Interviewer: What is the target, and where does the binder sit?

Designer: It is a protein from Oscillospiraceae containing a transcriptional coactivator p15 (PC4) C-terminal domain. The site spans its N-terminal tail and nearby strands and loops. All structures and outcomes here are computed predictions, untested by experiment.

Interviewer: The target sequence is MPEKKEFTFEIKKHIETLSGGQGKWAREVNVVSWNGAKPKLDIRDWSPDHSKMGKGVSLTSEEVALLKEILSEYDPYSTEEL

The starting 87-residue minibinder is SSRAILNRLMELMREHGVEEAYIQLFPDAYRDLEEGEGLSAEEIGELLEVAEELGVEVTDEDMEENLEIDRDGLMRFIQRVIRRLEQ

The predicted pose of the binder on its target:
């Protein structure tokens, strides 16, 4: 049995559930510390008890600042033209 | 194909003396992701530890969740392990 490589996470703050939840997997926005590192904004699918993690992205403060500016001008329904 | 890549990895790990229980971690993780179940932190840690013991450099990206927790991300990681074992 391999010696367990410590891979850890700590959800420092739950910001919002974008979709799902209520006993099912949810796409969440959280502040997460991965492996003891500086906490970052994280958008990711989670199992109901957070024991399993799915696809997602972790964003630096600089990336979040730029995304905030982008989204302030972005029409979420504009993808209908594509 | 994904099956061929998994089979190659398992063959190489056996050639390198890896015990079957550790070898099985990779196809098990692939199946879980294919079924949409995600991975636990423990499962991720085990995969990283086996790769590290085989001489694969575990990067800050692997530790910071940039190991894409999906089927394609696991395949890219597996291909890295294969390249290390084949030199």
């Amino acid at each position: 049995m391999p010696e367990k490589k410590e891979f850890t996470f700590e959800i420092k703050k739950h910001i919002e559930t974008l979709s799902g939840g209520q006993g099912k997997w949810a796409r969440e926005v959280n502040v997460v510390s991965w492996n003891g590192a500086k906490p970052k904004l994280d958008i990711r699918d989670w199992s109901p008890d957070h024991s399993k993690m799915g696809k997602g992205v972790s964003l630096t403060s600089e990336e979040v600042a730029l995304l905030k500016e982008i989204l302030s001008e972005y029409d979420p329904y504009s993808t209908e033209e594509l | 194909s994904s099956r061929a890549i998994l089979n190659r990895l398992m063959e190489l790990m056996r050639e390198h003396g890896v015990e079957e229980a550790y070898i099985q971690l990779f196809p098990d993780a692939y199946r879980d992701l294919e079924e949409g179940e995600g991975l636990s932190a423990e499962e991720i840690g085990e995969l990283l530890e086996v790769a590290e013991e085989l001489g694969v450099e575990v990067t800050d990206e692997d530790m910071e969740e940039n190991l894409e927790i999906d089927r394609d991300g696991l395949m890219r990681f597996i291909q890295r392990v294969i390249r290390r074992l084949e030199q």

Each mutant is compared with the parent, the best binder so far. Take p.Tyr22Arg + p.Glu65Ala + p.Ile69Ala. Tyr22 touches target Met1 and Pro2, Glu65 target Trp34 and Ser58, and Ile69 target Met53 through Lys55. What is the expected affinity change?

Designer: None to speak of. Arg22 loses its hold, Ala65 meets target Phe7 and Trp34, and Ala69 keeps target Gly54. Gains may offset losses.

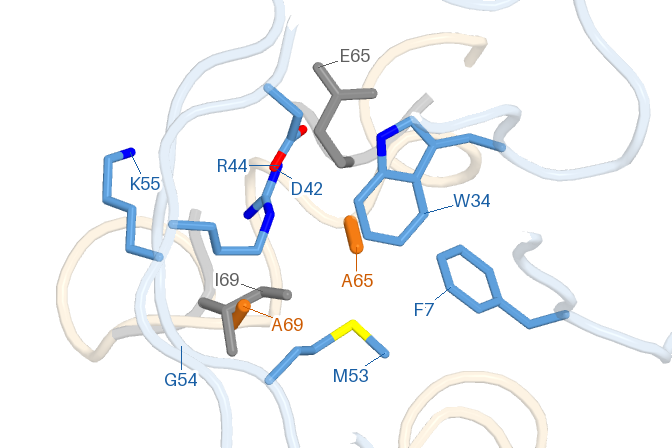
Binder p.Ile69Ala + p.Glu65Ala near target Phe7, Trp34 and Gly54, with old side chains gray, new ones orange and target residues blue. Here and below, any dashes link polar atoms that lie close in one sampled model; the discussion ignores those that don't recur across predictions.

Interviewer: p.Glu37Gly removes a loop's salt bridge to target Lys52. Is it a weaker or stronger predicted partner?

Designer: Stronger, it appears, and it becomes the parent. Neighboring Gly36 gains a backbone hydrogen bond to target Trp25. Glycine's flexibility may let the loop settle better.

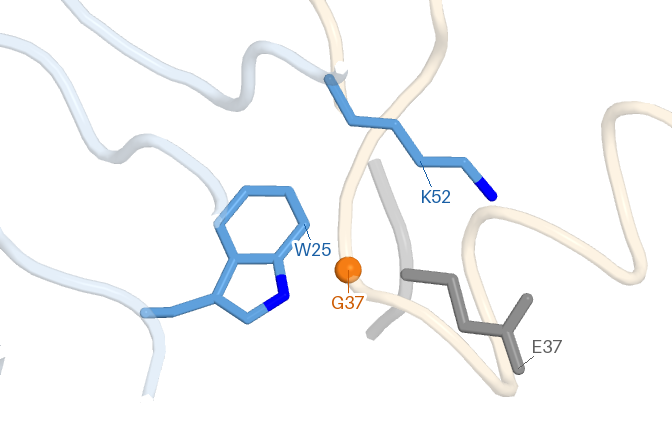
p.Glu37Gly beside target Trp25 and Lys52.

Interviewer: In p.Gly38Gln + p.Ala41Met + p.Leu48Asp, Gly38 and Leu48 only graze the target, while Ala41 rests against target Phe7 and Phe9. Verdict?

Designer: Severely detrimental, with no reliable complex predicted. Crowding at 41 or charge near target Phe7 could be responsible, but the mutations cannot be separated.

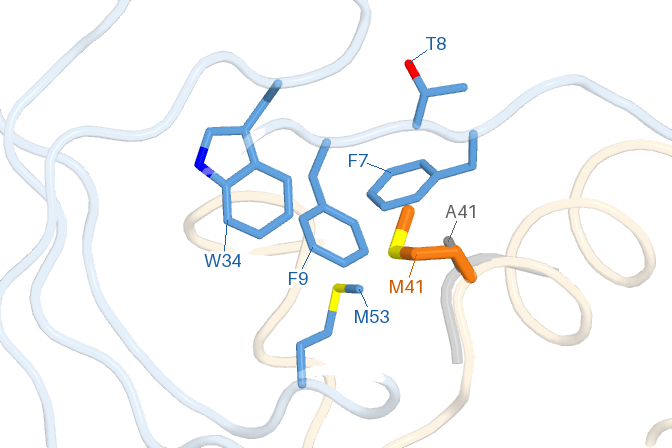
p.Ala41Met, laid onto the parent's pose, near target Phe7 and Phe9.

Interviewer: p.Tyr22Phe removes the hydroxyl from a ring touching target Met1 and Pro2. How is affinity expected to change?

Designer: It decreases. Phe22 makes no lasting contact, although binder Asp32 gains a salt bridge to target Lys52. Arg22 also lost contact, in a neutral combination, so the contacts don't fully explain this.

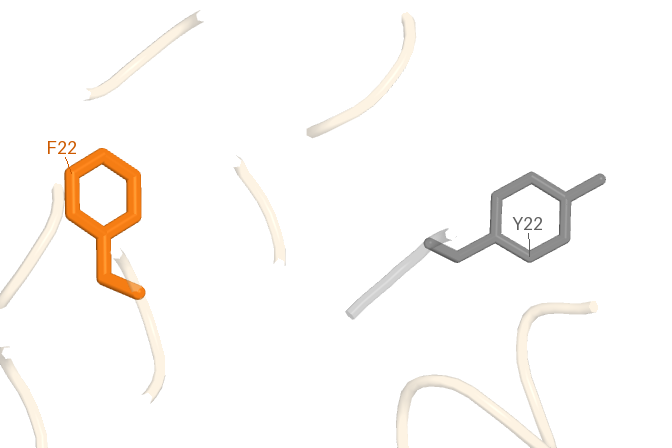
p.Tyr22Phe, with the old binder laid onto the new pose and no target residue close enough to draw.

Interviewer: Consider p.Ile44Arg + p.Glu52Gln + p.Ile69Gly. Ile44 contacts target Phe7 and Met53, Glu52 pairs with target Lys5, and Ile69 lies along target Met53 through Lys55. Weaker or stronger?

Designer: Far weaker, by prediction, with no dependable pose. Charging a greasy patch, removing a salt bridge and loosening a loop could each contribute.

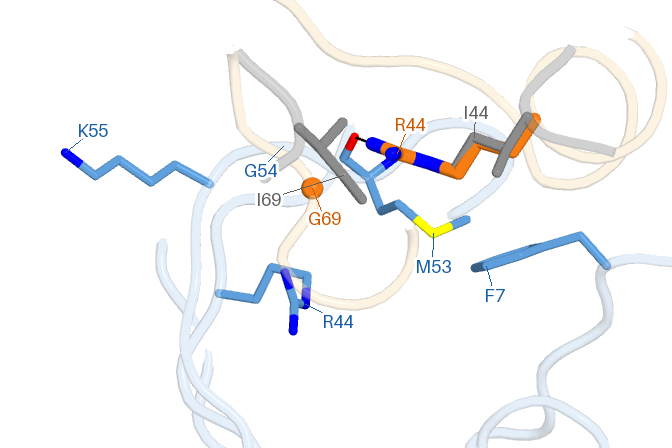
p.Ile44Arg + p.Ile69Gly near target Phe7, Met53 and Lys55.

Interviewer: p.Glu49Ser shortens a helix residue lying against target Glu3, Lys4 and Lys5. Verdict?

Designer: Neutral in the model, so the parent stays. Ser49 hydrogen-bonds to the target backbone at Glu3 and Lys5, perhaps just repaying the lost packing.

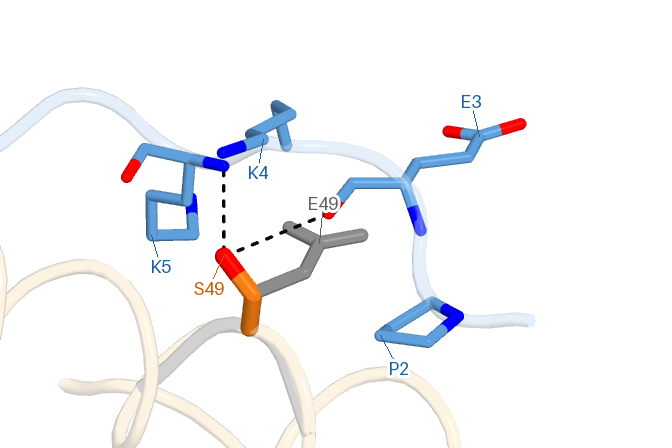
p.Glu49Ser beside target Glu3, Lys4 and Lys5.

Interviewer: In p.Tyr22Glu + p.Glu53Arg + p.Glu65Asp, Tyr22 and Glu53 both touch target Pro2, and Glu65 meets target Trp34, Lys40, Arg44 and Ser58. What is the expected affinity change?

Designer: Hardly any. Positions 22 and 53 lose contact, while Asp65 keeps the salt bridge to target Lys40 and hydrogen-bonds to target Ser58. The tail's tip may contribute little.

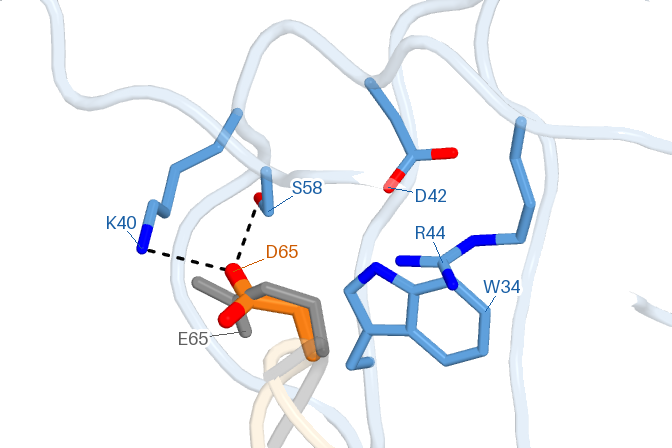
p.Glu65Asp near target Trp34, Lys40 and Ser58.

Interviewer: Now p.Leu48Tyr + p.Glu49Ser + p.Ile69Leu. Leu48 brushes target Lys5 and Phe7, while Glu49 and Ile69 sit as before. A weaker or stronger partner?

Designer: Stronger in the prediction, and all three carry forward. Tyr48 presses against target Lys5 and Phe7, Ser49 bonds to the tail's backbone, and Leu69 touches target Met53 but loses the backbone bond to target Lys55. Binder Val58, Glu64 and Leu67 gain contacts too. The larger ring plausibly fills a gap, though this mutant doesn't isolate it.

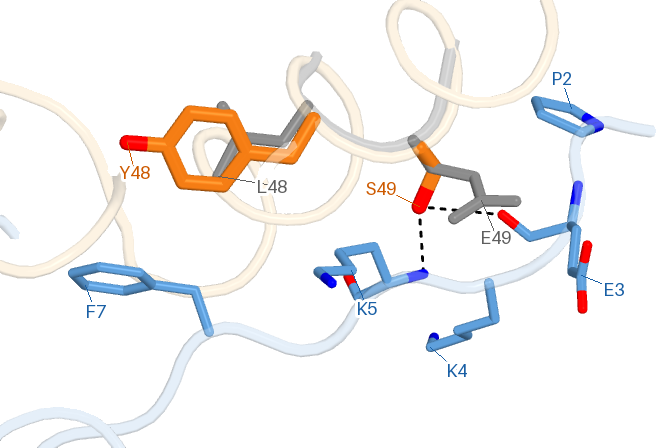
p.Glu49Ser + p.Leu48Tyr beside target Glu3, Lys5 and Phe7.

Interviewer: In p.Ala41Val + p.Glu53Ala + p.Met63Trp, Ala41 touches target Phe7 and Phe9, Glu53 target Pro2, and Met63 target Phe7 and Asn35. Verdict?

Designer: Predicted to be highly detrimental. Val41 adds target Met53 and Trp63 adds target Lys5, but binder Val58 loses its backbone bond to that lysine. The extra bulk may disturb a close fit.

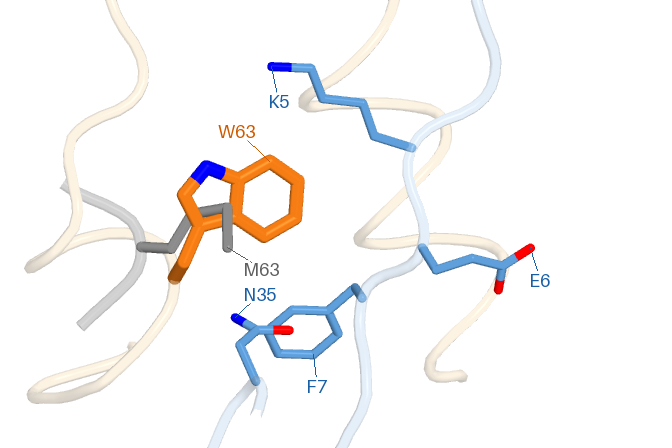
p.Met63Trp near target Lys5, Phe7 and Asn35.

Interviewer: With p.Ser40Asp + p.Glu43Gln + p.Met63His, Ser40 and Glu43 skim the target's Lys52 loop, and Met63 sits as before. What affinity change is expected?

Designer: A large decrease. Asp40 still skims the loop and Gln43 loses touch. His63 hydrogen-bonds to target Asn35 but leaves target Phe7, and binder Val58 again loses its bond. Both replacements at 63 may fit worse than flexible methionine, though neither comes alone.

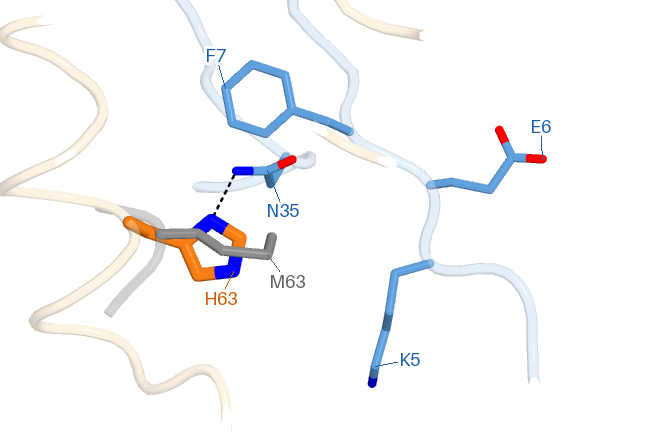
p.Met63His near target Phe7 and Asn35.

Interviewer: Take p.Tyr30Phe + p.Glu68Leu + p.Leu69Ala. Tyr30 has no stable target contact, Glu68 shares a backbone hydrogen bond with target Gly56, and Leu69 touches target Met53. Weaker or stronger?

Designer: The model says stronger, making this the parent. Phe30 and Leu68 make no lasting contact, but Ala69 meets target Met53 and Gly54 and restores the backbone bond to target Lys55. Binder Asn66 reaches target Phe7. A smaller residue may help the backbones pair, though Ala69 lacked that bond in the first mutant, so context seems to matter.

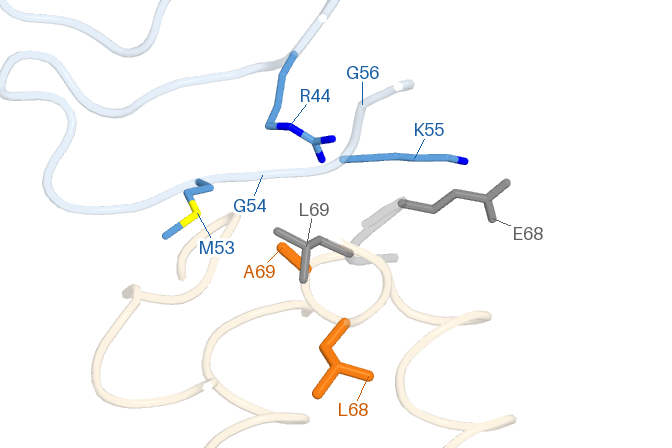
p.Leu69Ala + p.Glu68Leu beside target Met53 through Gly56.

Interviewer: p.Ser49Glu restores the starting residue where serine hydrogen-bonds to the backbone of target Lys5. Verdict?

Designer: Very detrimental, as modelled. Glu49 touches target Lys4 without that bond, and binder Tyr22 loses the tail's tip. The opposite swap was neutral earlier, so serine's value probably depends on later changes, perhaps neighboring Tyr48.

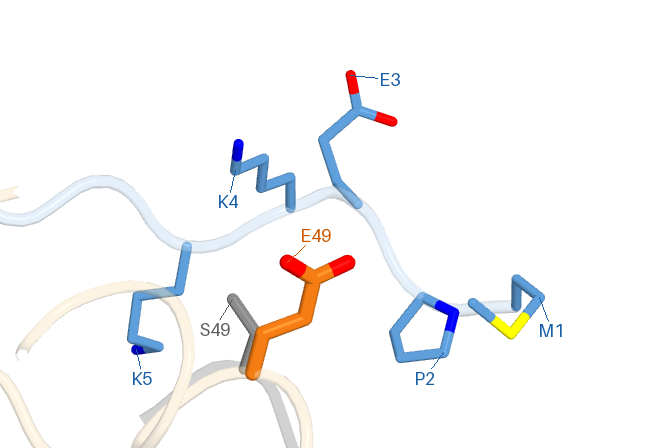
p.Ser49Glu beside the target's tail, Met1 through Lys5.

Interviewer: In p.Gly37Glu + p.Asp62Glu + p.Leu68Ile, Gly37 grazes target Trp25, Met53 and Gly54, Asp62 grazes target Phe7, and Leu68 holds nothing. What is the expected affinity change?

Designer: A decrease. Glu37 doesn't recover its salt bridge, and Glu62 and Ile68 make no firm contact. That fits the earlier preference for glycine, although the other mutations may contribute.

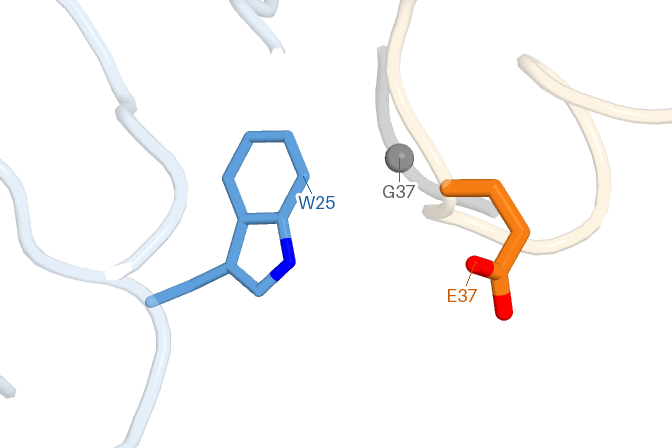
p.Gly37Glu beside target Trp25.

Interviewer: In p.Leu39Phe + p.Val50Ala + p.Glu64Lys, Leu39 pairs backbones with target Met53, Val50 brushes target Pro2, and Glu64 touches target Ala37. Weaker or stronger?

Designer: Much weaker, the prediction suggests. Phe39 keeps its backbone bond, but Ala50 loses touch and binder Ala69 leaves target Met53. Lys64 sits near target Lys40, so repulsion is one possible cause.

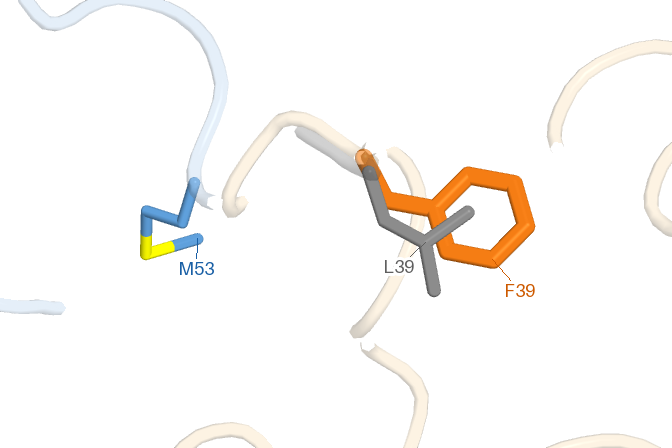
p.Leu39Phe beside target Met53.

Interviewer: p.Tyr48Val replaces the ring lying against target Phe7. Verdict?

Designer: Sharply detrimental, with no credible pose predicted. Valine is probably too short to reach that phenylalanine, which even leucine only brushed in an earlier parent.

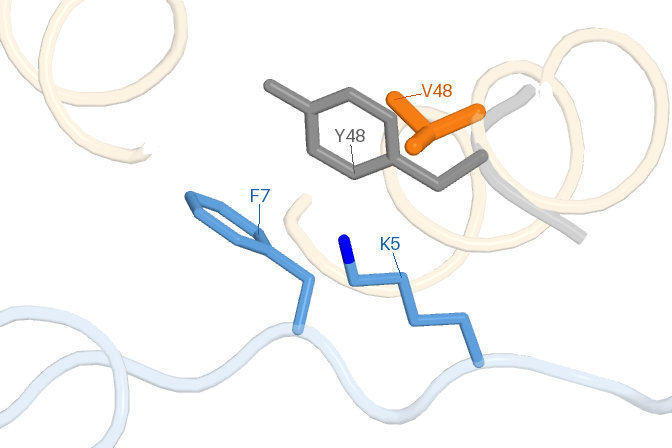
p.Tyr48Val near target Lys5 and Phe7.

Interviewer: p.Ala41Asp changes the methyl group facing target Phe7 and Phe9. What affinity change is expected?

Designer: A steep decrease, and the binder cannot be placed with confidence. Burying a charge against aromatic rings is probably costly. Methionine and valine also fared badly here, in combinations, so size may matter too.

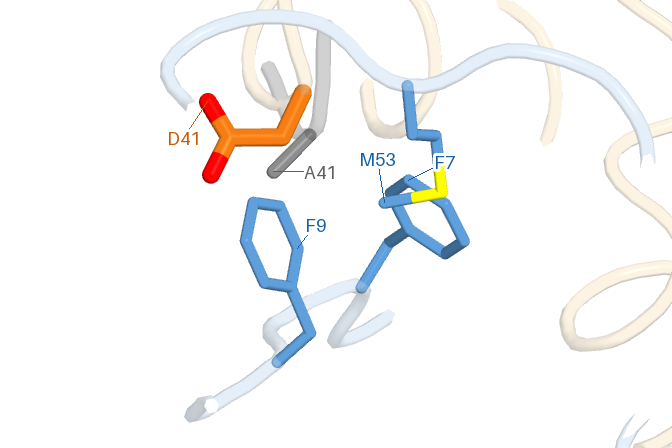
p.Ala41Asp near target Phe7, Phe9 and Met53.

Interviewer: Which design is best overall?

Designer: The one carrying p.Tyr30Phe + p.Glu37Gly + p.Leu48Tyr + p.Glu49Ser + p.Glu68Leu + p.Ile69Ala. It is predicted to be far better than the start, with a confidently modelled interface.

Its sequence is SSRAILNRLMELMREHGVEEAYIQLFPDAFRDLEEGGGLSAEEIGELYSVAEELGVEVTDEDMEENLLADRDGLMRFIQRVIRRLEQ

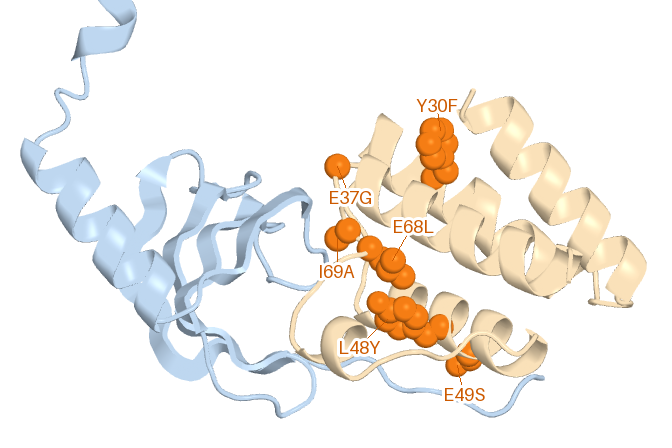
The final complex, with the target pale blue, the binder pale orange and side chains that differ from the start as orange spheres.

Interviewer: What does this target want from a binder?

Designer: The predictions favor a snug, mostly nonpolar surface around target Phe7 and Phe9: small alanine at binder position 41, a large aromatic at 48 and, less certainly, isoleucine at 44 and methionine at 63. Along the target's tail, they favor Ser49 bonding to the backbone once Tyr48 is present, and the best design keeps Glu52 paired with target Lys5. Tyrosine beats phenylalanine at 22, though that position can tolerate change. In the binder's loops, they favor glycine at 37, with Leu39 and Ala69 making backbone bonds to target Met53 and Lys55.

They argue against charge at 41, shrinking 48 and restoring glutamate at 49. Evidence from combined mutations also cautions against bulk at 41, rings at 63, arginine at 44 and lysine at 64.